The target is a methyltransferase type 11 domain-containing protein.

Target sequence, possibly a single domain: MPDKLSVLRECHRVMRPGGRIAGYVIHTPAGLGAADEQRARELGPDHVTGAALPEDLTREAGFSHVVREDVTAQFRATVEAMLRAARRWAAELRAEQGDEQYADGCERGEAKLIGIREGLLLRSLVTAIKR

Starting minibinder sequence: MSKKKEKALEKARRVAEKFPSRGVEIGVPLDPGDDSPYLRLVNPETGDVVVIDGADDIDEDDLEDLFRKLFS

This is the structural model for those sequences.
Amino acid sequence: MPDKLSVLRECHRVMRPGGRIAGYVIHTPAGLGAADEQRARELGPDHVTGAALPEDLTREAGFSHVVREDVTAQFRATVEAMLRAARRWAAELRAEQGDEQYADGCERGEAKLIGIREGLLLRSLVTAIKR
Amino acid sequence: MSKKKEKALEKARRVAEKFPSRGVEIGVPLDPGDDSPYLRLVNPETGDVVVIDGADDIDEDDLEDLFRKLFS
Repeated sequence: MPDKLSVLRECHRVMRPGGRIAGYVIHTPAGLGAADEQRARELGPDHVTGAALPEDLTREAGFSHVVREDVTAQFRATVEAMLRAARRWAAELRAEQGDEQYADGCERGEAKLIGIREGLLLRSLVTAIKR
Repeated sequence: MSKKKEKALEKARRVAEKFPSRGVEIGVPLDPGDDSPYLRLVNPETGDVVVIDGADDIDEDDLEDLFRKLFS
């Protein structure tokens, strides 16, 4: 299982000087208390908690000119669109992947929307340069 | 399509075949003035995405190490 910092360090190692990197990452806000952190783990993807902020990890990996943009609104719209499509094509998706996998996917998408609404899940676009 | 772009795509395809269920996507830039290929990697479990430019400059062994780290 990869940690986010080690992936960023590997990217930094293989990139040419002057190269650019962009990362989209789902994460939690800084400073959550223990209860909110636990709830974020229940609502978000695996390993969503416990990491430093994505811009800090990017700087730690050696990148310069690190810029973060909040793209949580776009993330919400994407999850809403995915859920609408899953419901529109429910019969076909259940036939192909089974009822359990279909329901799990919908439940995970709904959990993400709850996490966004409660301010527990964010998505950031982080851009940076290798010097 | 430039030869740099074709070569980068061929290299990425060879490496990606070693990770067929890992959510690797090969990105090609749409900018008409920028012929430098981009590599786009998607983690299907988290939805995290990494994009790096200059894919034609990445050694095939380094590319494989990156994929292995990302999807291990």

Every structure and binding effect described here is predicted by computation, not measured.

## Design 1

G47->Y + D62->L scores far below the parent, meaning the best design so far, here the starting binder. In the parent, G47 on the binder's third strand makes a backbone hydrogen bond to target R123, while D62 on its second helix forms a salt bridge with target R13 and touches V14. The variant cannot be placed reliably. Crowding by tyrosine or loss of the charge pair could be responsible.

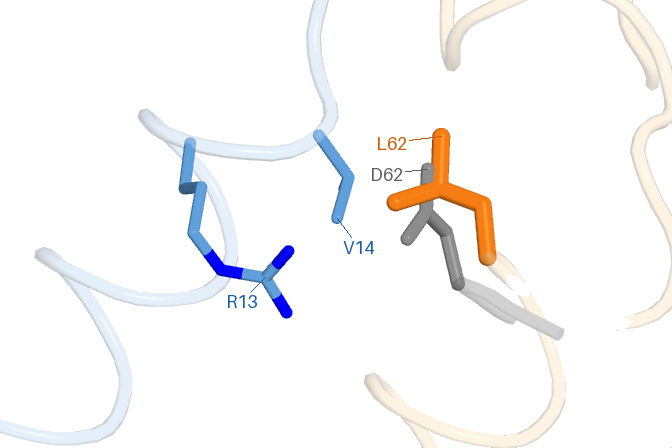
D62->L beside target R13 and V14, with the old side chain gray, the new one orange and target residues blue. Each close-up shows one of several predicted models, with close polar atoms joined by dashes; the text counts only contacts that most of the models share.

## Design 2

V50->I + K69->A comes out ahead in the prediction. On the third strand, valine rests against target I21; the longer isoleucine also reaches C11, plausibly filling more hydrophobic space. On the second helix, lysine lies against target S6 and E10, whereas alanine keeps only E10. Neither change can be credited alone, and both carry forward into the new parent.

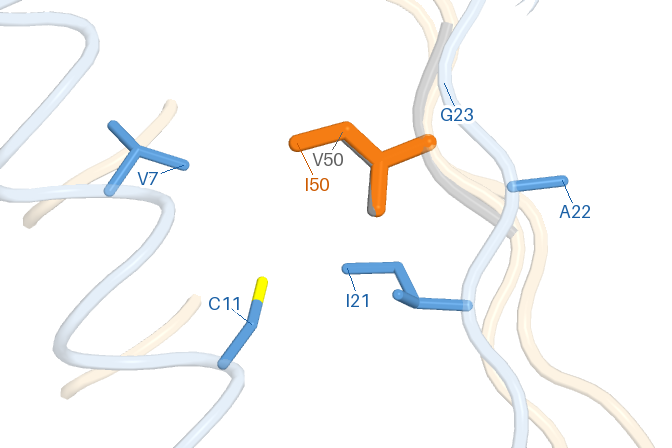
V50->I with target V7, C11, I21, A22 and G23.

## Design 3

G54->W + L66->S is computed to be unfavorable. Binder G54, in the loop after the third strand, only grazes target R16, but L66 on the second helix sits against target E10 and C11. Neither replacement holds a lasting contact, and the binder docks differently. Small, polar serine probably gives up useful packing, although the tryptophan may contribute.

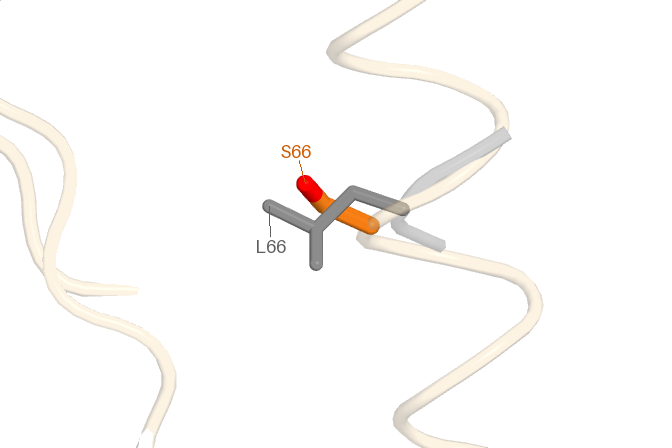
L66->S, with the old binder overlaid on the new pose and no target residue near enough to draw.

## Design 4

With D53->E, the prediction is essentially unchanged. At the end of the binder's third strand, both acids hydrogen-bond to the backbone of target R20. Glutamate loses the contact with G19 but adds a salt bridge to R20, apparently an even trade. The parent keeps aspartate.

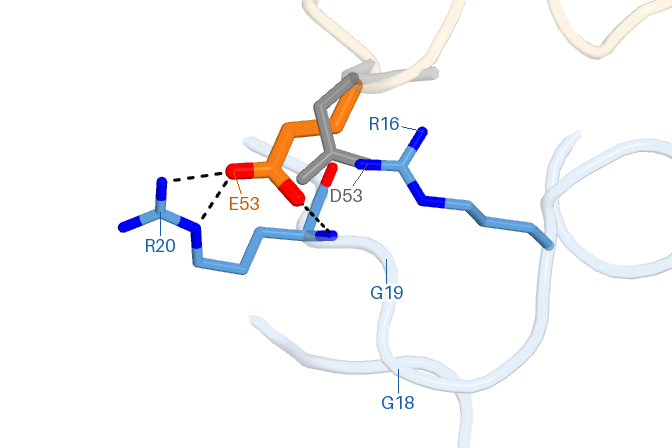
D53->E with target R16, G18, G19 and R20.

## Design 5

D48->A scores level with the parent and is not kept. The third-strand aspartate leans on target V25 and hydrogen-bonds to the backbone of I26; alanine merely brushes Y24. Elsewhere, binder A69 picks up target V7. Either that compensates or the aspartate's contacts matter little.

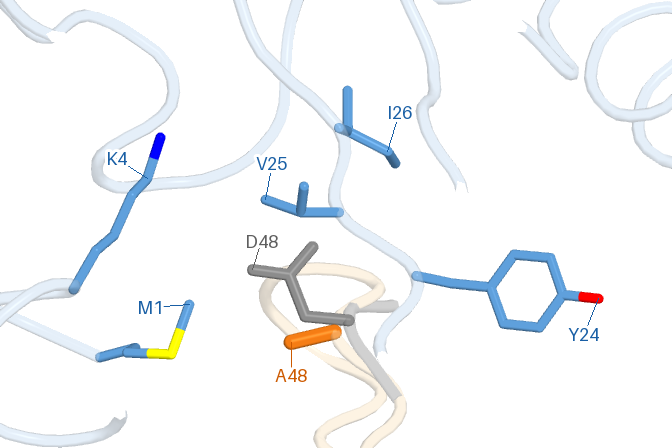
D48->A with target M1, K4, Y24, V25 and I26.

## Design 6

I50->K + I52->V falls far behind in the prediction. The parent's two isoleucines share a face of the third strand, I50 meeting target C11 and I21, and I52 meeting M15 and I21. No dependable binding mode emerges for the variant. Burying a lysine in this nonpolar patch is the likelier problem, though the shorter valine could also weaken the packing.

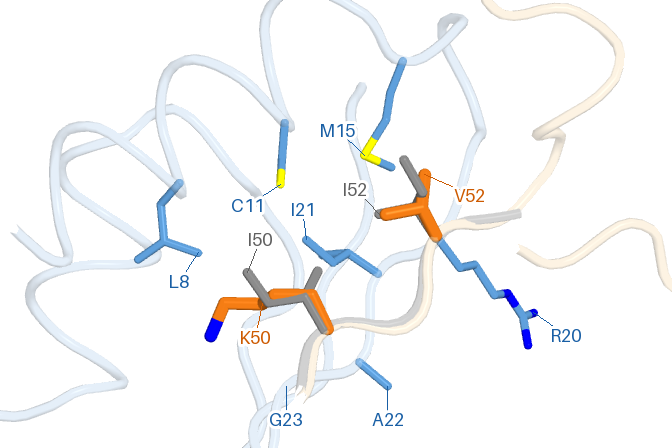
I50->K + I52->V with target L8, C11, M15, R20, I21, A22 and G23.

## Design 7

I50->Y + I52->D is computed to be strongly unfavorable, again without a trustworthy placement. The same strand positions now offer a bulky ring with a hydroxyl and a carboxylate where isoleucines covered target C11, M15 and I21. Both polar groups would be costly to strip of water, but their effects cannot be separated.

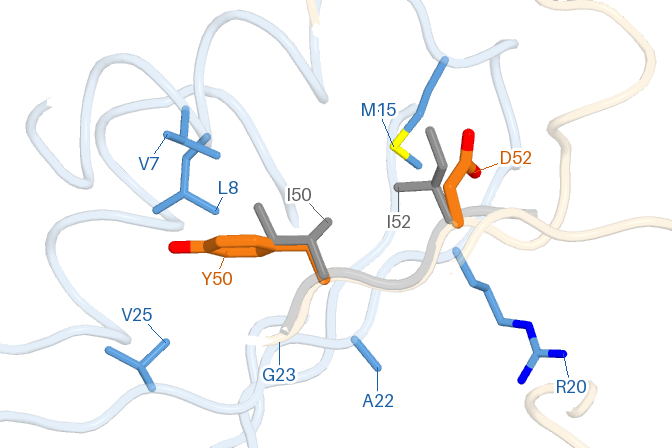
I50->Y + I52->D with target V7, L8, M15, R20, A22, G23 and V25.

## Design 8

S36->T + D62->V scores below the parent. Binder S36, in a loop, hydrogen-bonds to target R16, and helical D62 touches V14. The variant adopts another orientation, with T36 against target P45 and bonded to the backbone of D46, and V62 against Y24. These new partners reflect relocation of the binder. Both designs that make position 62 hydrophobic lose the original pose, but each carries a second change.

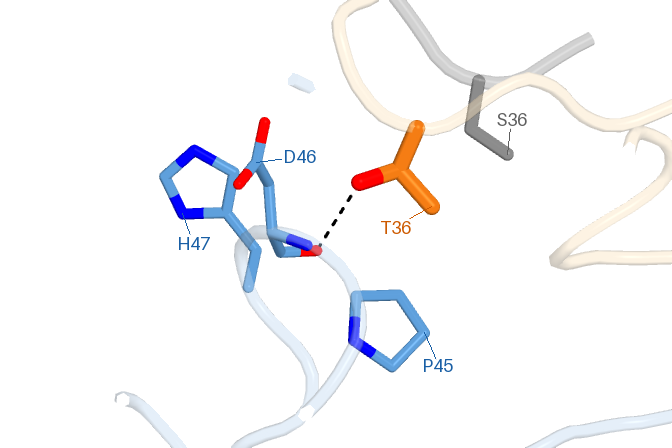
S36->T near target P45, D46 and H47, with the old binder overlaid on the new pose.

## Design 9

A69->L makes no real difference to the prediction. From the second helix, leucine extends beyond alanine's contact with target E10 to P2 and V7. Binder D57 also gains target R16, while L66 loses C11. The extra reach may be offset by poorer seating of the neighboring leucine, and alanine stays.

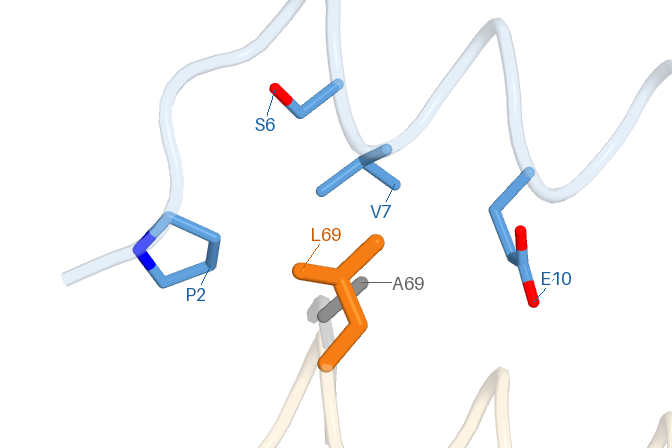
A69->L with target P2, S6, V7 and E10.

## Design 10

G47->Q comes out far behind in the prediction. Glutamine retains the third strand's backbone bond to target R123, touches I26 and hydrogen-bonds to K112. Yet the binder shifts, and its D53, at the other end of the strand, loses target G19. Together with the earlier tyrosine design, this suggests that a large side chain here disturbs how the strand lies, whatever local contacts it adds.

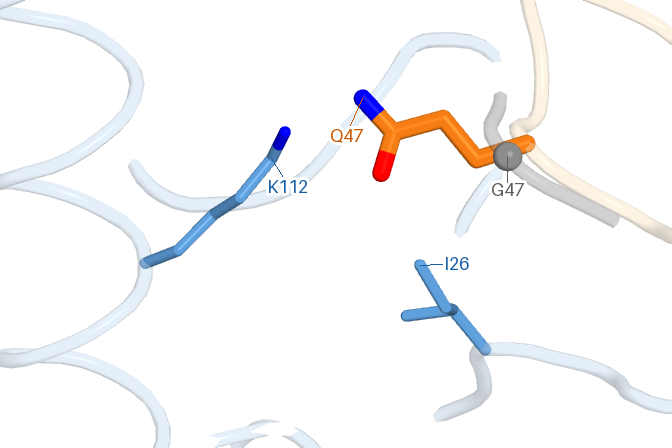
G47->Q with target I26 and K112.

## Design 11

For V51->R + G54->Y, the computed effect is neutral, and neither is retained. Third-strand position 51 pairs with target A22 through the backbone, which arginine does just as valine did. In the following loop, tyrosine skims target R16 much as glycine did, and binder A55 gains a contact with that arginine. Room for a ring at 54 makes L66->S the stronger suspect in design 3.

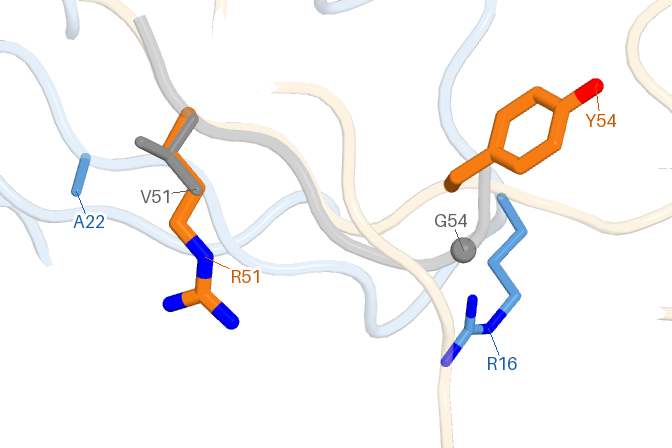
V51->R + G54->Y with target R16 and A22.

## Design 12

L66->I + A69->G scores below the parent. On the second helix, isoleucine keeps leucine's contact with target C11 but loses E10. Glycine also gives up E10, only glancing off M1, P2 and V7. Binder L70 gains target M1, while I50 loses C11. Both replacements suit a helix less well than the originals, so this helix may sit less snugly.

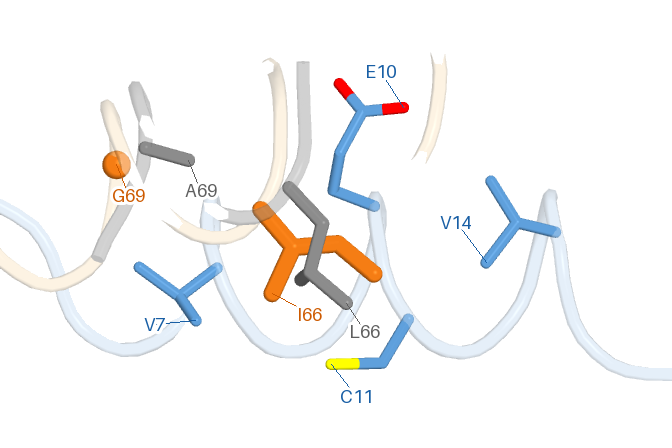
L66->I + A69->G with target V7, E10, C11 and V14.

## Design 13

The prediction puts V49->W + I50->V behind the parent. On the third strand, tryptophan preserves both the backbone pairing and the packing with target Y24, and valine still meets C11 and I21. With the same partners throughout, the contacts do not explain the drop. A looser fit at 50 would agree with design 2, but the tryptophan could equally be at fault.

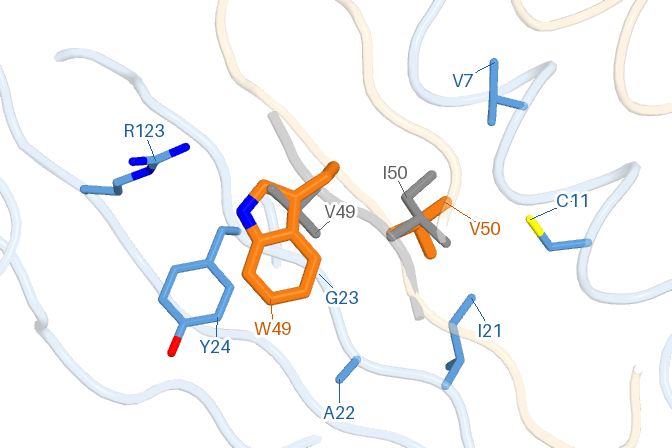
V49->W + I50->V with target V7, C11, I21, A22, G23, Y24 and R123.

## Design 14

I50->F scores about even with the parent. The ring on the third strand trades target C11 and I21 for V7, L8, G23 and V25, so the nonpolar patch appears to accept more than one shape. Bulk alone is therefore unlikely to explain design 7, leaving the tyrosine hydroxyl or D52 as candidates. Isoleucine remains.

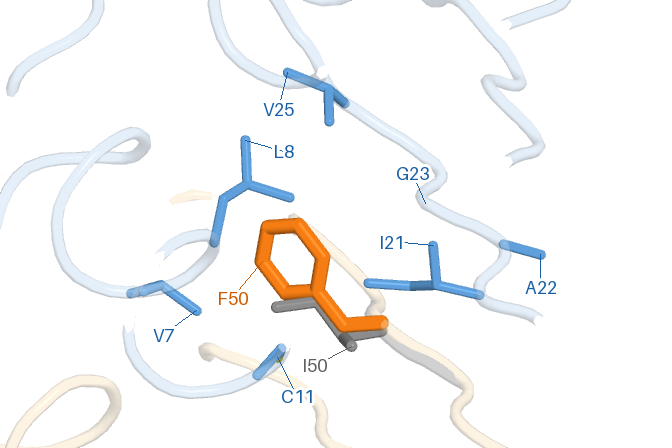
I50->F with target V7, L8, C11, I21, A22, G23 and V25.

## Design 15

L70->F is computed to be favorable. Near the end of the second helix, leucine makes only fleeting contact with target P2 and V7, whereas phenylalanine settles against V7. Binder A69 now meets V7 too, although D48 loses its bond to the backbone of target I26. Better coverage of the hydrophobic valine probably accounts for the gain, and this design becomes the parent.

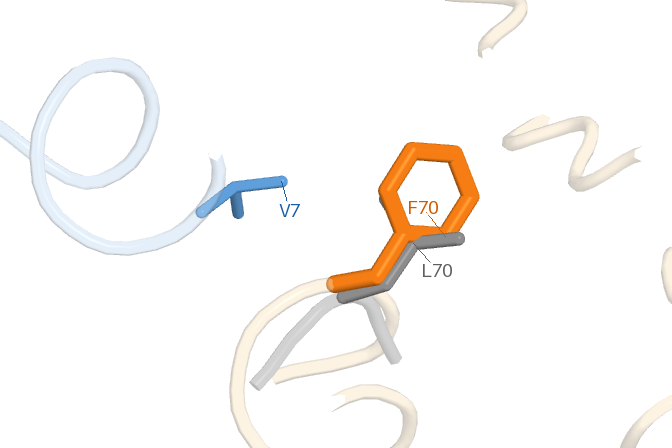
L70->F with target V7.

## Design 16

D53->L scores far below the new parent, and the prediction finds no convincing way to dock it. At the end of the third strand, the parent's aspartate forms a salt bridge with target R16, lies against G19 and R20, and hydrogen-bonds to the R20 backbone. Leucine can offer backbone bonds but no charge or polar side chain. Since glutamate is tolerated, an acid seems to be what this arginine-rich spot needs.

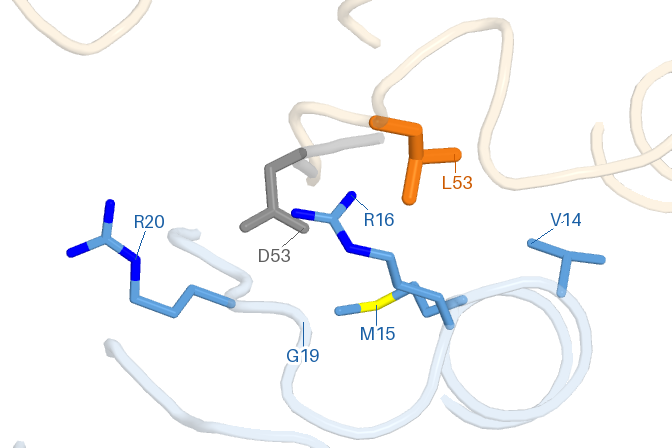
D53->L near target V14, M15, R16, G19 and R20, with the variant overlaid on the earlier design's pose.

## Design 17

K4->R is computed to be highly unfavorable. Lysine on the binder's first helix has no persistent contact with the target. In the variant the binder shifts, and the arginine lies near target R16. Repulsion may contribute, but lysine is positive too, so the contacts do not fully explain a loss this large.

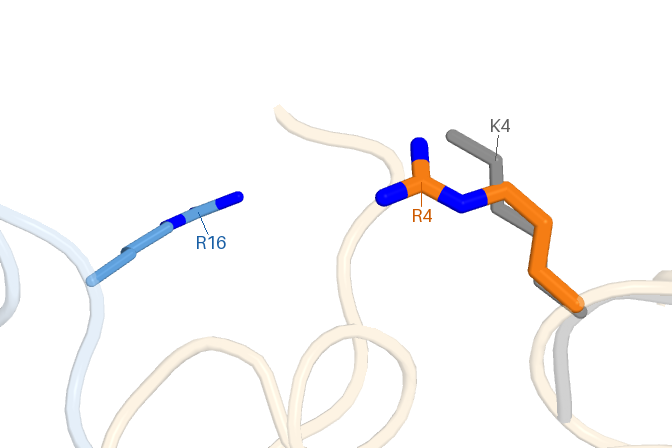
Binder K4->R with target R16.

## What the target wants

The best design overall is design 15, which carries V50->I + K69->A + L70->F and scores far above the start, with a confidently predicted interface.

Final sequence: MSKKKEKALEKARRVAEKFPSRGVEIGVPLDPGDDSPYLRLVNPETGDVIVIDGADDIDEDDLEDLFRAFFS

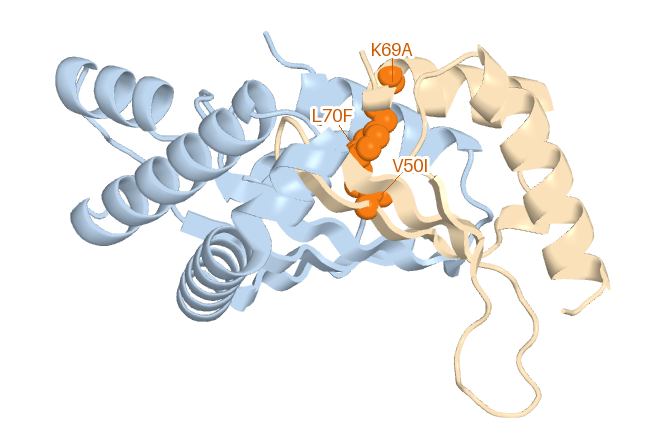
The final complex, with the target pale blue, the binder pale orange and side chains that differ from the start as orange spheres.

The predictions favor a binder strand that pairs with the target's own: binder V49 with target Y24, V51 with A22 and D53 with R20, while G47 bonds to R123. Glycine is preferred at 47, whereas 48, 51 and loop position 54 tolerate the replacements tried. Positions 50 and 52 appear to need hydrophobic side chains over target C11, M15 and I21, with isoleucine at both or phenylalanine at 50.

The binder's second helix covers the target helix. Here the predictions favor leucine at 66 against target E10 and C11, alanine or leucine at 69, and phenylalanine at 70 against V7. Nearby, binder I58 touches target V14.

Acids complete the modelled interface, with binder D53 and D57 pairing with target R16, and D62 and D65 with R13. The case is clearest at 53, where either acid serves.

The predictions argue against large side chains at 47, leucine at 53 and arginine at binder position 4. Less certainly, because the changes came in pairs, they also disfavor polar or charged groups at 50 and 52, hydrophobic residues at 62, serine or isoleucine at 66, and glycine at 69.